# Side-chain preferences in a minibinder for a Streptomyces I36 protein

Target, a peptidase inhibitor family I36 protein from an unclassified Streptomyces: MSGCGPGAPTSDDYECSDEYVCLYGGHAGRGATFSTHDAVSGLRAVGFDDRARSAFNSTSEDRCLYQNENFGGEWRLVEPGETGDLTGESDRAVSSLRPEPEGGR

Starting design, an 89-residue minibinder: GGGSLLPLSPKEEAMMRRFIKLIDKRVAKLRAQPSVDEIYDVYYKEANELMAKAEATGSEEVANRVDVMFYDGFLEVVAEQKAAEAAAQ

Structure prediction before any mutation:
């Protein structure tokens, strides 16, 4: 009998074009999605400021997700191929992102 | 993703019918804006308010669907406005 007990989705909901970083408005790659292969200095302009709850870095480079616009404030690294929920202070707090710059910040 | 949206319970279906009306009104508000920049600003404010309501239902599935529906409406309005601005030049 289907529906008895909790069932996880049958597949990962993460979808992201190759060489893009994808941000998701819900957990586990769900909800509204914004994707980019370039730096984004202000997610407000694309409707995604303070909205991301999960991410998928489908690029070959580390990506830094920043709490403030213009790559400012606290930040979190998302490694190539990494998927997952943004937790703690990163949850619904990202305002800009870019490839990890020289110097690791 | 490799998956579809999860099924909604009958209670969640009733919630979604109400949210669809709220989304329609908010998309109409976006269409009334005179520029893409103003559409972005209004979307930010309206999405925050709408998502607070959706999350207050306690249903992650309702919240995800509301998020997707309003964002899709926002993208459609932006595309329409960009086309209109291009035609006016």
């Amino acid at each position: 009998m289907s529906g008895c007990g909790p069932g996880a989705p049958t597949s990962d909901d993460y979808e992201c074009s190759d060489e893009y970083v994808c941000l998701y408005g819900g957990h586990a790659g769900r909800g509204a999605t914004f994707s980019t292969h370039d730096a984004v200095s202000g997610l407000r302009a694309v409707g995604f400021d303070d909205r991301a709850r999960s991410a998928f870095n489908s690029t070959s480079e580390d990506r830094c997700l920043y709490q403030n616009e213009n790559f400012g404030g606290e930040w979190r690294l998302v490694e190539p191929g990494e998927t997952g929920d943004l937790t703690g202070e990163s949850d619904r707090a990202v305002s800009s992102l870019r490839p990890e710059p020289e110097g690791g910040r | 993703g490799g998956g579809s949206l999860l099924p909604l319970s009958p209670k969640e279906e009733a919630m979604m019918r109400r949210f669809i009306k709220l989304i329609d009104k908010r998309v109409a508000k976006l269409r009334a804006q005179p520029s893409v920049d103003e559409i972005y600003d209004v979307y930010y404010k309206e999405a925050n308010e709408l998502m607070a309501k959706a999350e207050a239902t306690g249903s992650e599935e309702v919240a995800n669907r509301v998020d997707v529906m309003f964002y899709d409406g926002f993208l459609e309005v932006v595309a329409e406005q960009k086309a209109a601005e291009a035609a006016a030049q």

The site on the target consists mostly of loops, notably G25–A32 and L43–R51. It combines small residues with several arginines, including R30, R44, R51 and R92. The binder meets it chiefly through helices 2 and 3. All structures and binding outcomes here are computed predictions, with no measurements behind them. Each round compares one substitution in the binder with the working design, the best found up to that point.

## Around the target's H27, R51 and R92

If N64→K is built into the binder, the target is predicted to find it a far looser partner. N64, on helix 3, only grazes the target's G26, R30 and G31, and the variant yields no reliable model of the complex. A longer, positive side chain may be hard to accommodate so close to the target's backbone and R30.

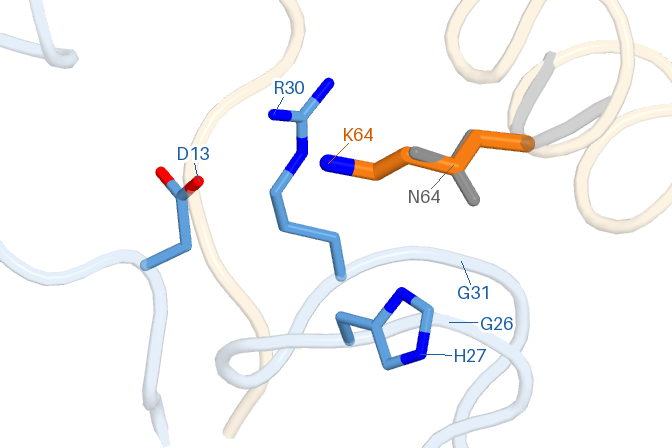
N64→K overlaid on the earlier pose, with the old side chain in gray, the new one in orange and the target's D13, G26, H27, R30 and G31 in blue. In every panel, a dashed line is a polar contact in that particular model; only those that persist from model to model count as bonds in the text.

E60→H is classed, by prediction, as strongly affinity-reducing. E60, also on helix 3, forms a hydrogen bond with the target's H27, whereas the histidine variant cannot be placed with confidence. Histidine can hydrogen-bond too, but it may lack the reach or negative charge that suits this contact.

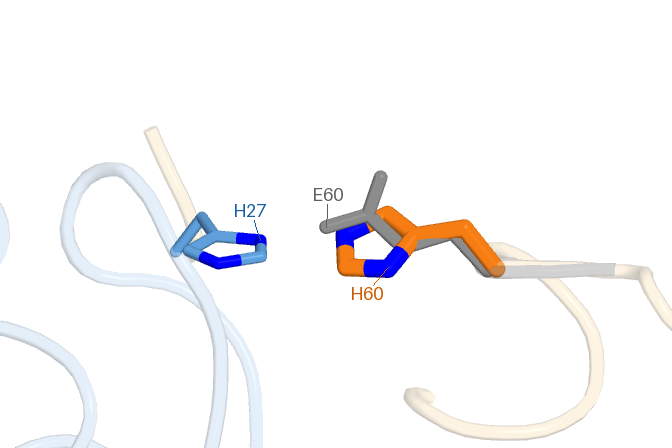
E60→H overlaid on the earlier pose, beside the target's H27.

The computed effect of E55→K on binding is highly detrimental. E55, on helix 2, makes a salt bridge with the target's R92. No dependable pose emerges with lysine, plausibly because an attractive charge pair becomes a repulsive one.

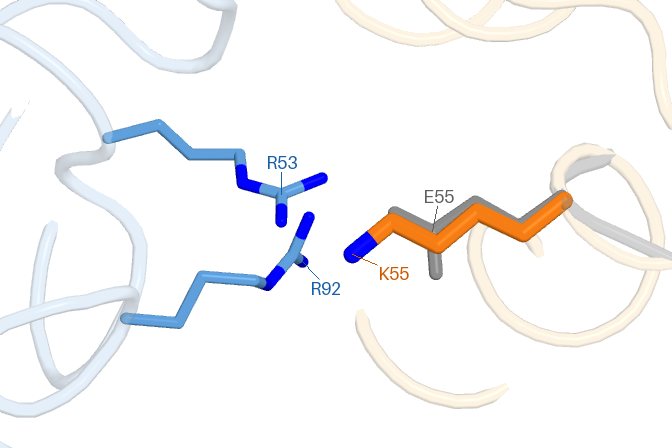
E55→K overlaid on the earlier pose, with the target's R53 and R92.

The binder bearing Y43→F is predicted to engage the target more tightly than the working design does. Y43, on helix 2, rests against the target's G47 and hydrogen-bonds to R51. Phenylalanine gives up that bond but lies against both residues, which suggests that the ring is more useful here than the hydroxyl. F43 enters the working design.

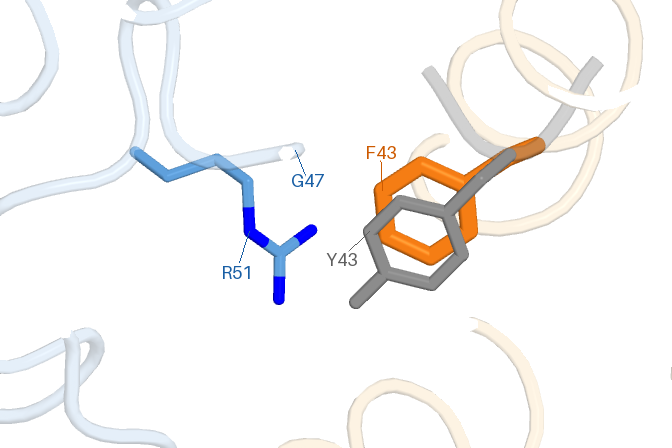
Y43→F with the target's G47 and R51.

## The target's A32 and the A45–F48 stretch

For Y71→Q, the predicted binding outlook is strongly negative. Y71, on helix 3, sits against the target's A32, G47 and F48 and hydrogen-bonds to the backbone of V46. Glutamine retains polar groups but has no broad ring to cover this surface, which may be why the modelled complex becomes uncertain.

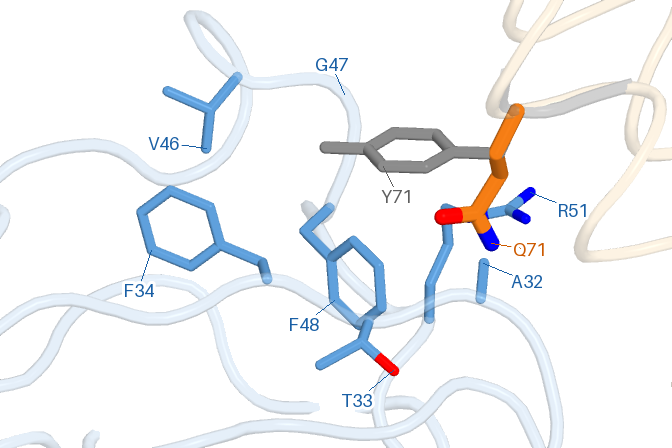
Y71→Q overlaid on the earlier pose, with the target's A32, F34, V46, G47 and F48.

With D67→Y, the target is expected to find the binder a much looser partner. D67, on helix 3, touches the target's A32, hydrogen-bonds to its backbone and forms a salt bridge with R51. Tyrosine replaces a compact anion with a large neutral ring, and no credible pose results. Lost charge and added bulk could both contribute.

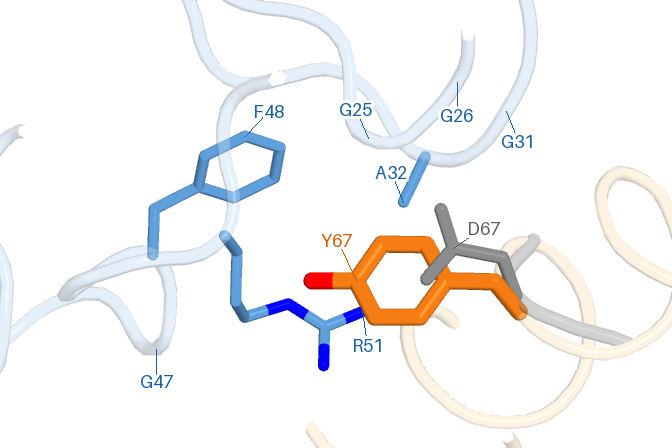
D67→Y overlaid on the earlier pose, with the target's G31, A32 and R51.

The prediction marks Y40→F as sharply affinity-reducing. In the working design, Y40 on helix 2 lies against the target's A45 and hydrogen-bonds to its backbone. Phenylalanine cannot make that bond, but the variant has no trustworthy pose, so the cause of so large a drop remains open.

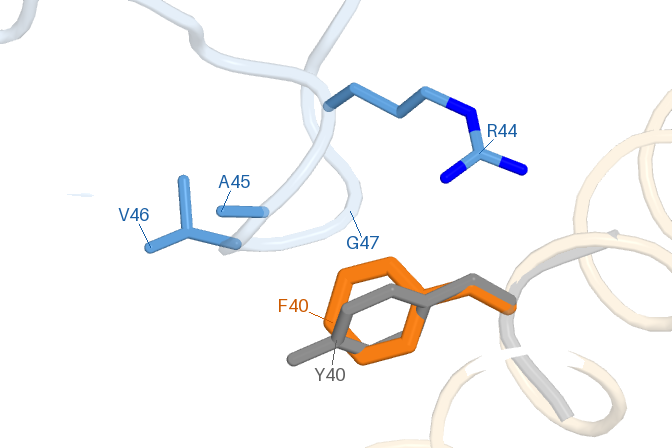
Y40→F overlaid on the earlier pose, with the target's R44, A45, V46 and G47.

## The N-terminal loop and the target's D49

The modelled effect of S4→W on binding is roughly neutral. S4, in the binder's N-terminal loop, brushes the target's G29, R30 and G31. Tryptophan settles against the target's P9 instead, and the binder's E61 gains a salt bridge with R30. These new contacts bring no clear benefit, perhaps because a flexible terminus contributes little, and S4 stays.

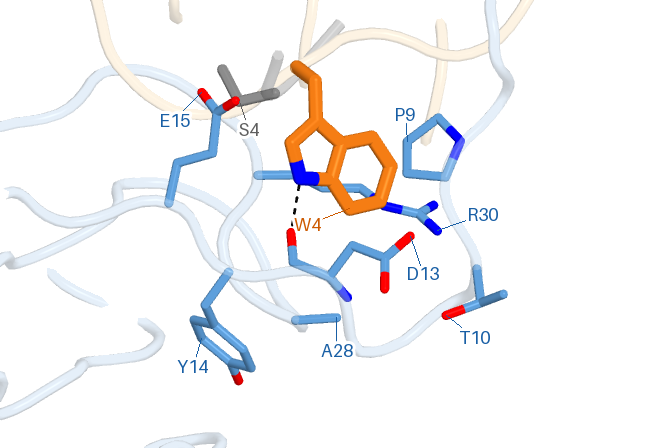
S4→W with the target's P9, D13 and R30.

The binder bearing Y44→H is expected to engage the target about as tightly as the working design does. Y44, on helix 2, hydrogen-bonds to the backbone of the target's R44, F48 and D49 and presses against R44, G47 and D49. Histidine keeps only the packing against D49. The contacts do not explain why so much can be lost at so little cost. Y44 is retained.

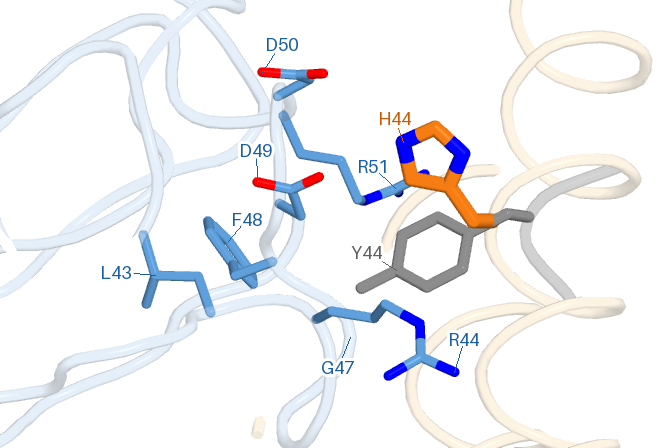
Y44→H with the target's R44, G47, F48 and D49.

## Helix 3 and the salt bridge to R92

The computed outlook for binding with Y71→I is very poor. Isoleucine is hydrophobic, but it can neither reproduce the flat ring against the target's A32, G47 and F48 nor bond to the V46 backbone, and its pose is unresolved. Taken with glutamine, this suggests that neither polarity nor hydrophobicity alone replaces tyrosine.

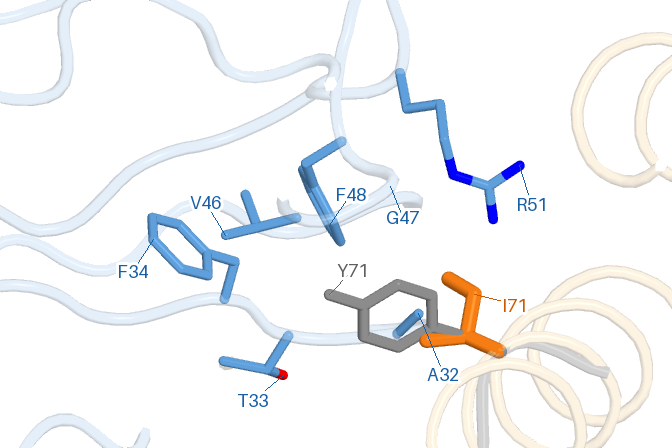
Y71→I overlaid on the earlier pose, with the target's A32, F34, V46, G47 and F48.

Introducing E60→R is predicted to give the target a far looser partner. Arginine still lies against the target's H27, but the hydrogen bond made by glutamate is gone. Both replacements tried here remove the carboxylate, so H27 appears to favor an acidic partner over mere contact.

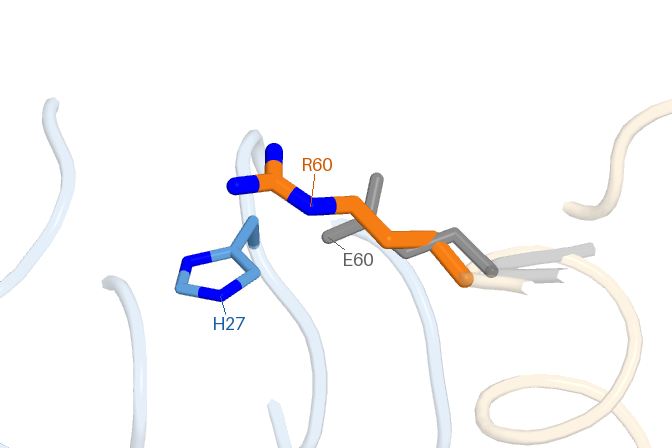
E60→R beside the target's H27.

D67→N is labelled strongly affinity-reducing in the prediction. Asparagine is nearly the size of aspartate and could in principle still bond to the target's A32 backbone, but it cannot form the salt bridge with R51. As with tyrosine, no reliable pose is found, which points to the charge more than to size.

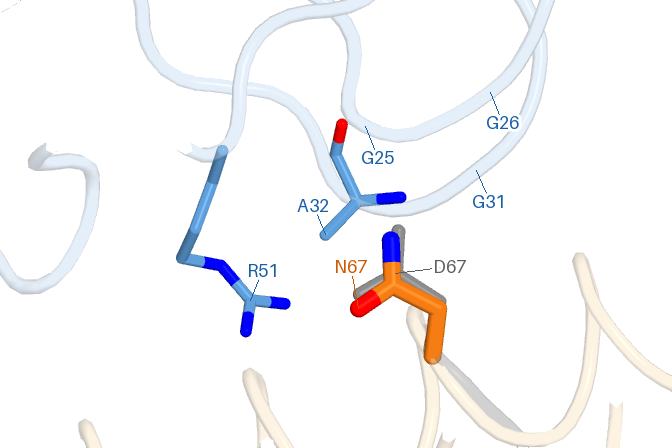
D67→N overlaid on the earlier pose, with the target's G31, A32 and R51.

The predicted effect of E55→V on binding is severely detrimental. Valine removes the salt bridge with the target's R92 without adding a positive charge, yet it too leaves the placement uncertain. Repulsion therefore seems unnecessary to explain the lysine result, since losing the acid may be enough.

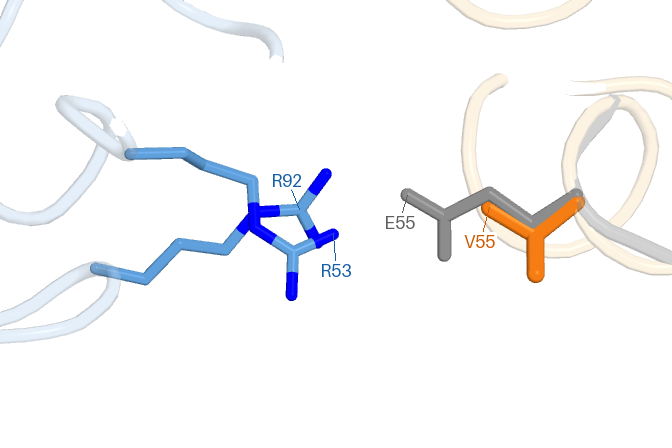
E55→V overlaid on the earlier pose, with the target's R53 and R92.

## Helix 2 along the target's L43–R51 loop

The binder bearing Y44→W is modelled as engaging the target less tightly than the working design does. Tryptophan keeps the packing and backbone hydrogen bond at the target's D49 but loses the contacts with R44, G47 and F48. Histidine keeps even less and is tolerated, so the larger ring may simply fit poorly.

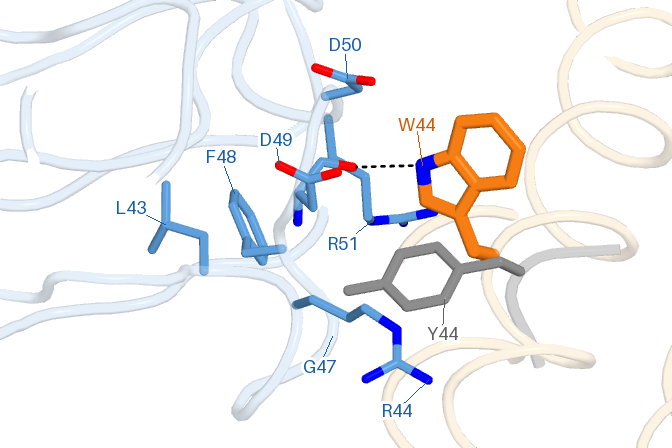
Y44→W with the target's R44, G47, F48 and D49.

For Y40→P, the predicted binding outlook is positive. Proline gives up the packing and backbone hydrogen bond at the target's A45 and only skims R44 and A45. Elsewhere, the binder's S4 gains a hydrogen bond to the backbone of the target's D13. The A45 bond thus appears dispensable, and its loss alone cannot account for the phenylalanine result. Proline may alter how helix 2 sits, although the contacts do not establish this. P40 joins F43 in the working design.

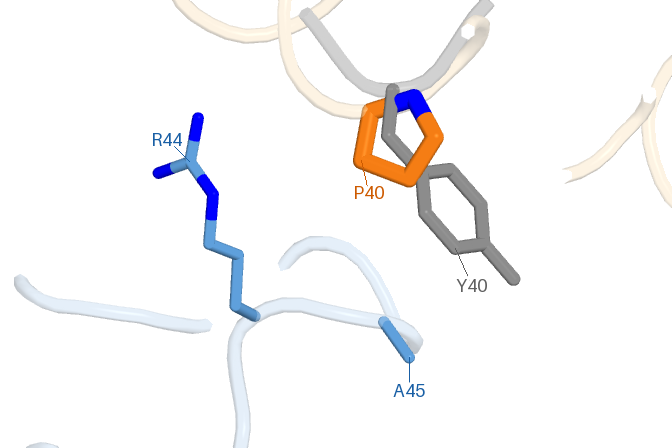
Y40→P with the target's R44 and A45.

If A47→M is added, the target is predicted to find the binder a tighter partner. Both alanine and methionine at this helix 2 position make only marginal contact with the target's R51, so the contacts offer no explanation for the gain. M47 is carried forward.

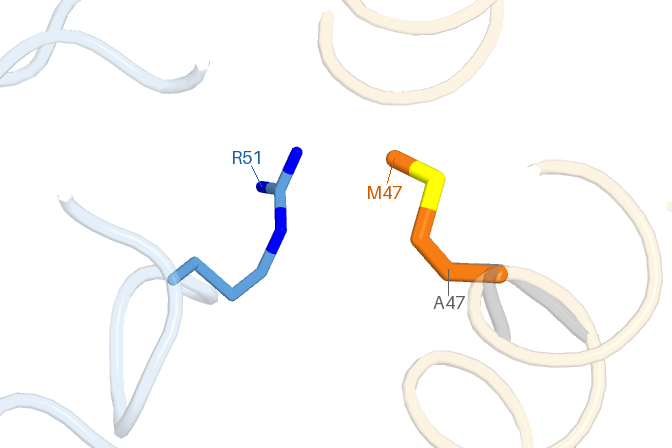
A47→M beside the target's R51.

## The resulting interface

The best design overall combines Y40→P, Y43→F and A47→M, all on helix 2. It is predicted to bind far better than the starting design, and its interface is modelled with confidence.

Final design: GGGSLLPLSPKEEAMMRRFIKLIDKRVAKLRAQPSVDEIPDVFYKEMNELMAKAEATGSEEVANRVDVMFYDGFLEVVAEQKAAEAAAQ

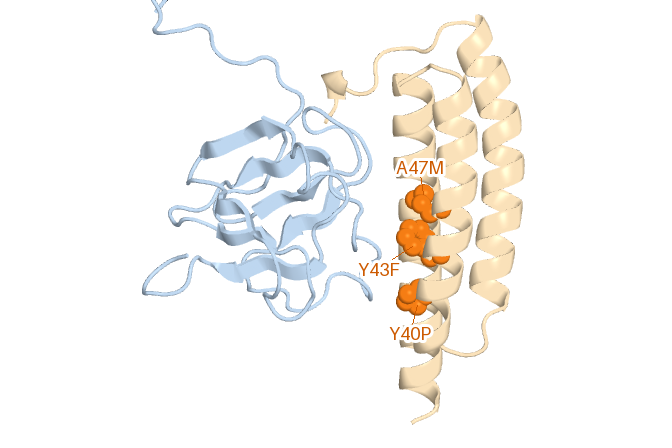
The whole final complex, with the target in pale blue, the binder in pale orange and the side chains that differ from the start as orange spheres.

The predictions favor a binder with acids at three positions: E55 for the target's R92, E60 for H27, and D67 for R51 and the A32 backbone. They also favor aromatic rings along the target's V46–R51 stretch, with Y71 bonding to the V46 backbone and phenylalanine rather than tyrosine at binder position 43. Tyrosine or histidine suits position 44, proline suits 40 and methionine suits 47. The binder's D41 pairs with the target's R44, V68 rests on G31, and F74 covers V46 and G47, though these three positions are untested.

The changes to avoid, by the same predictions, are neutralizing or reversing the three tested acids, replacing the Y71 ring with glutamine or isoleucine, and placing lysine at 64, phenylalanine at 40 or tryptophan at 44.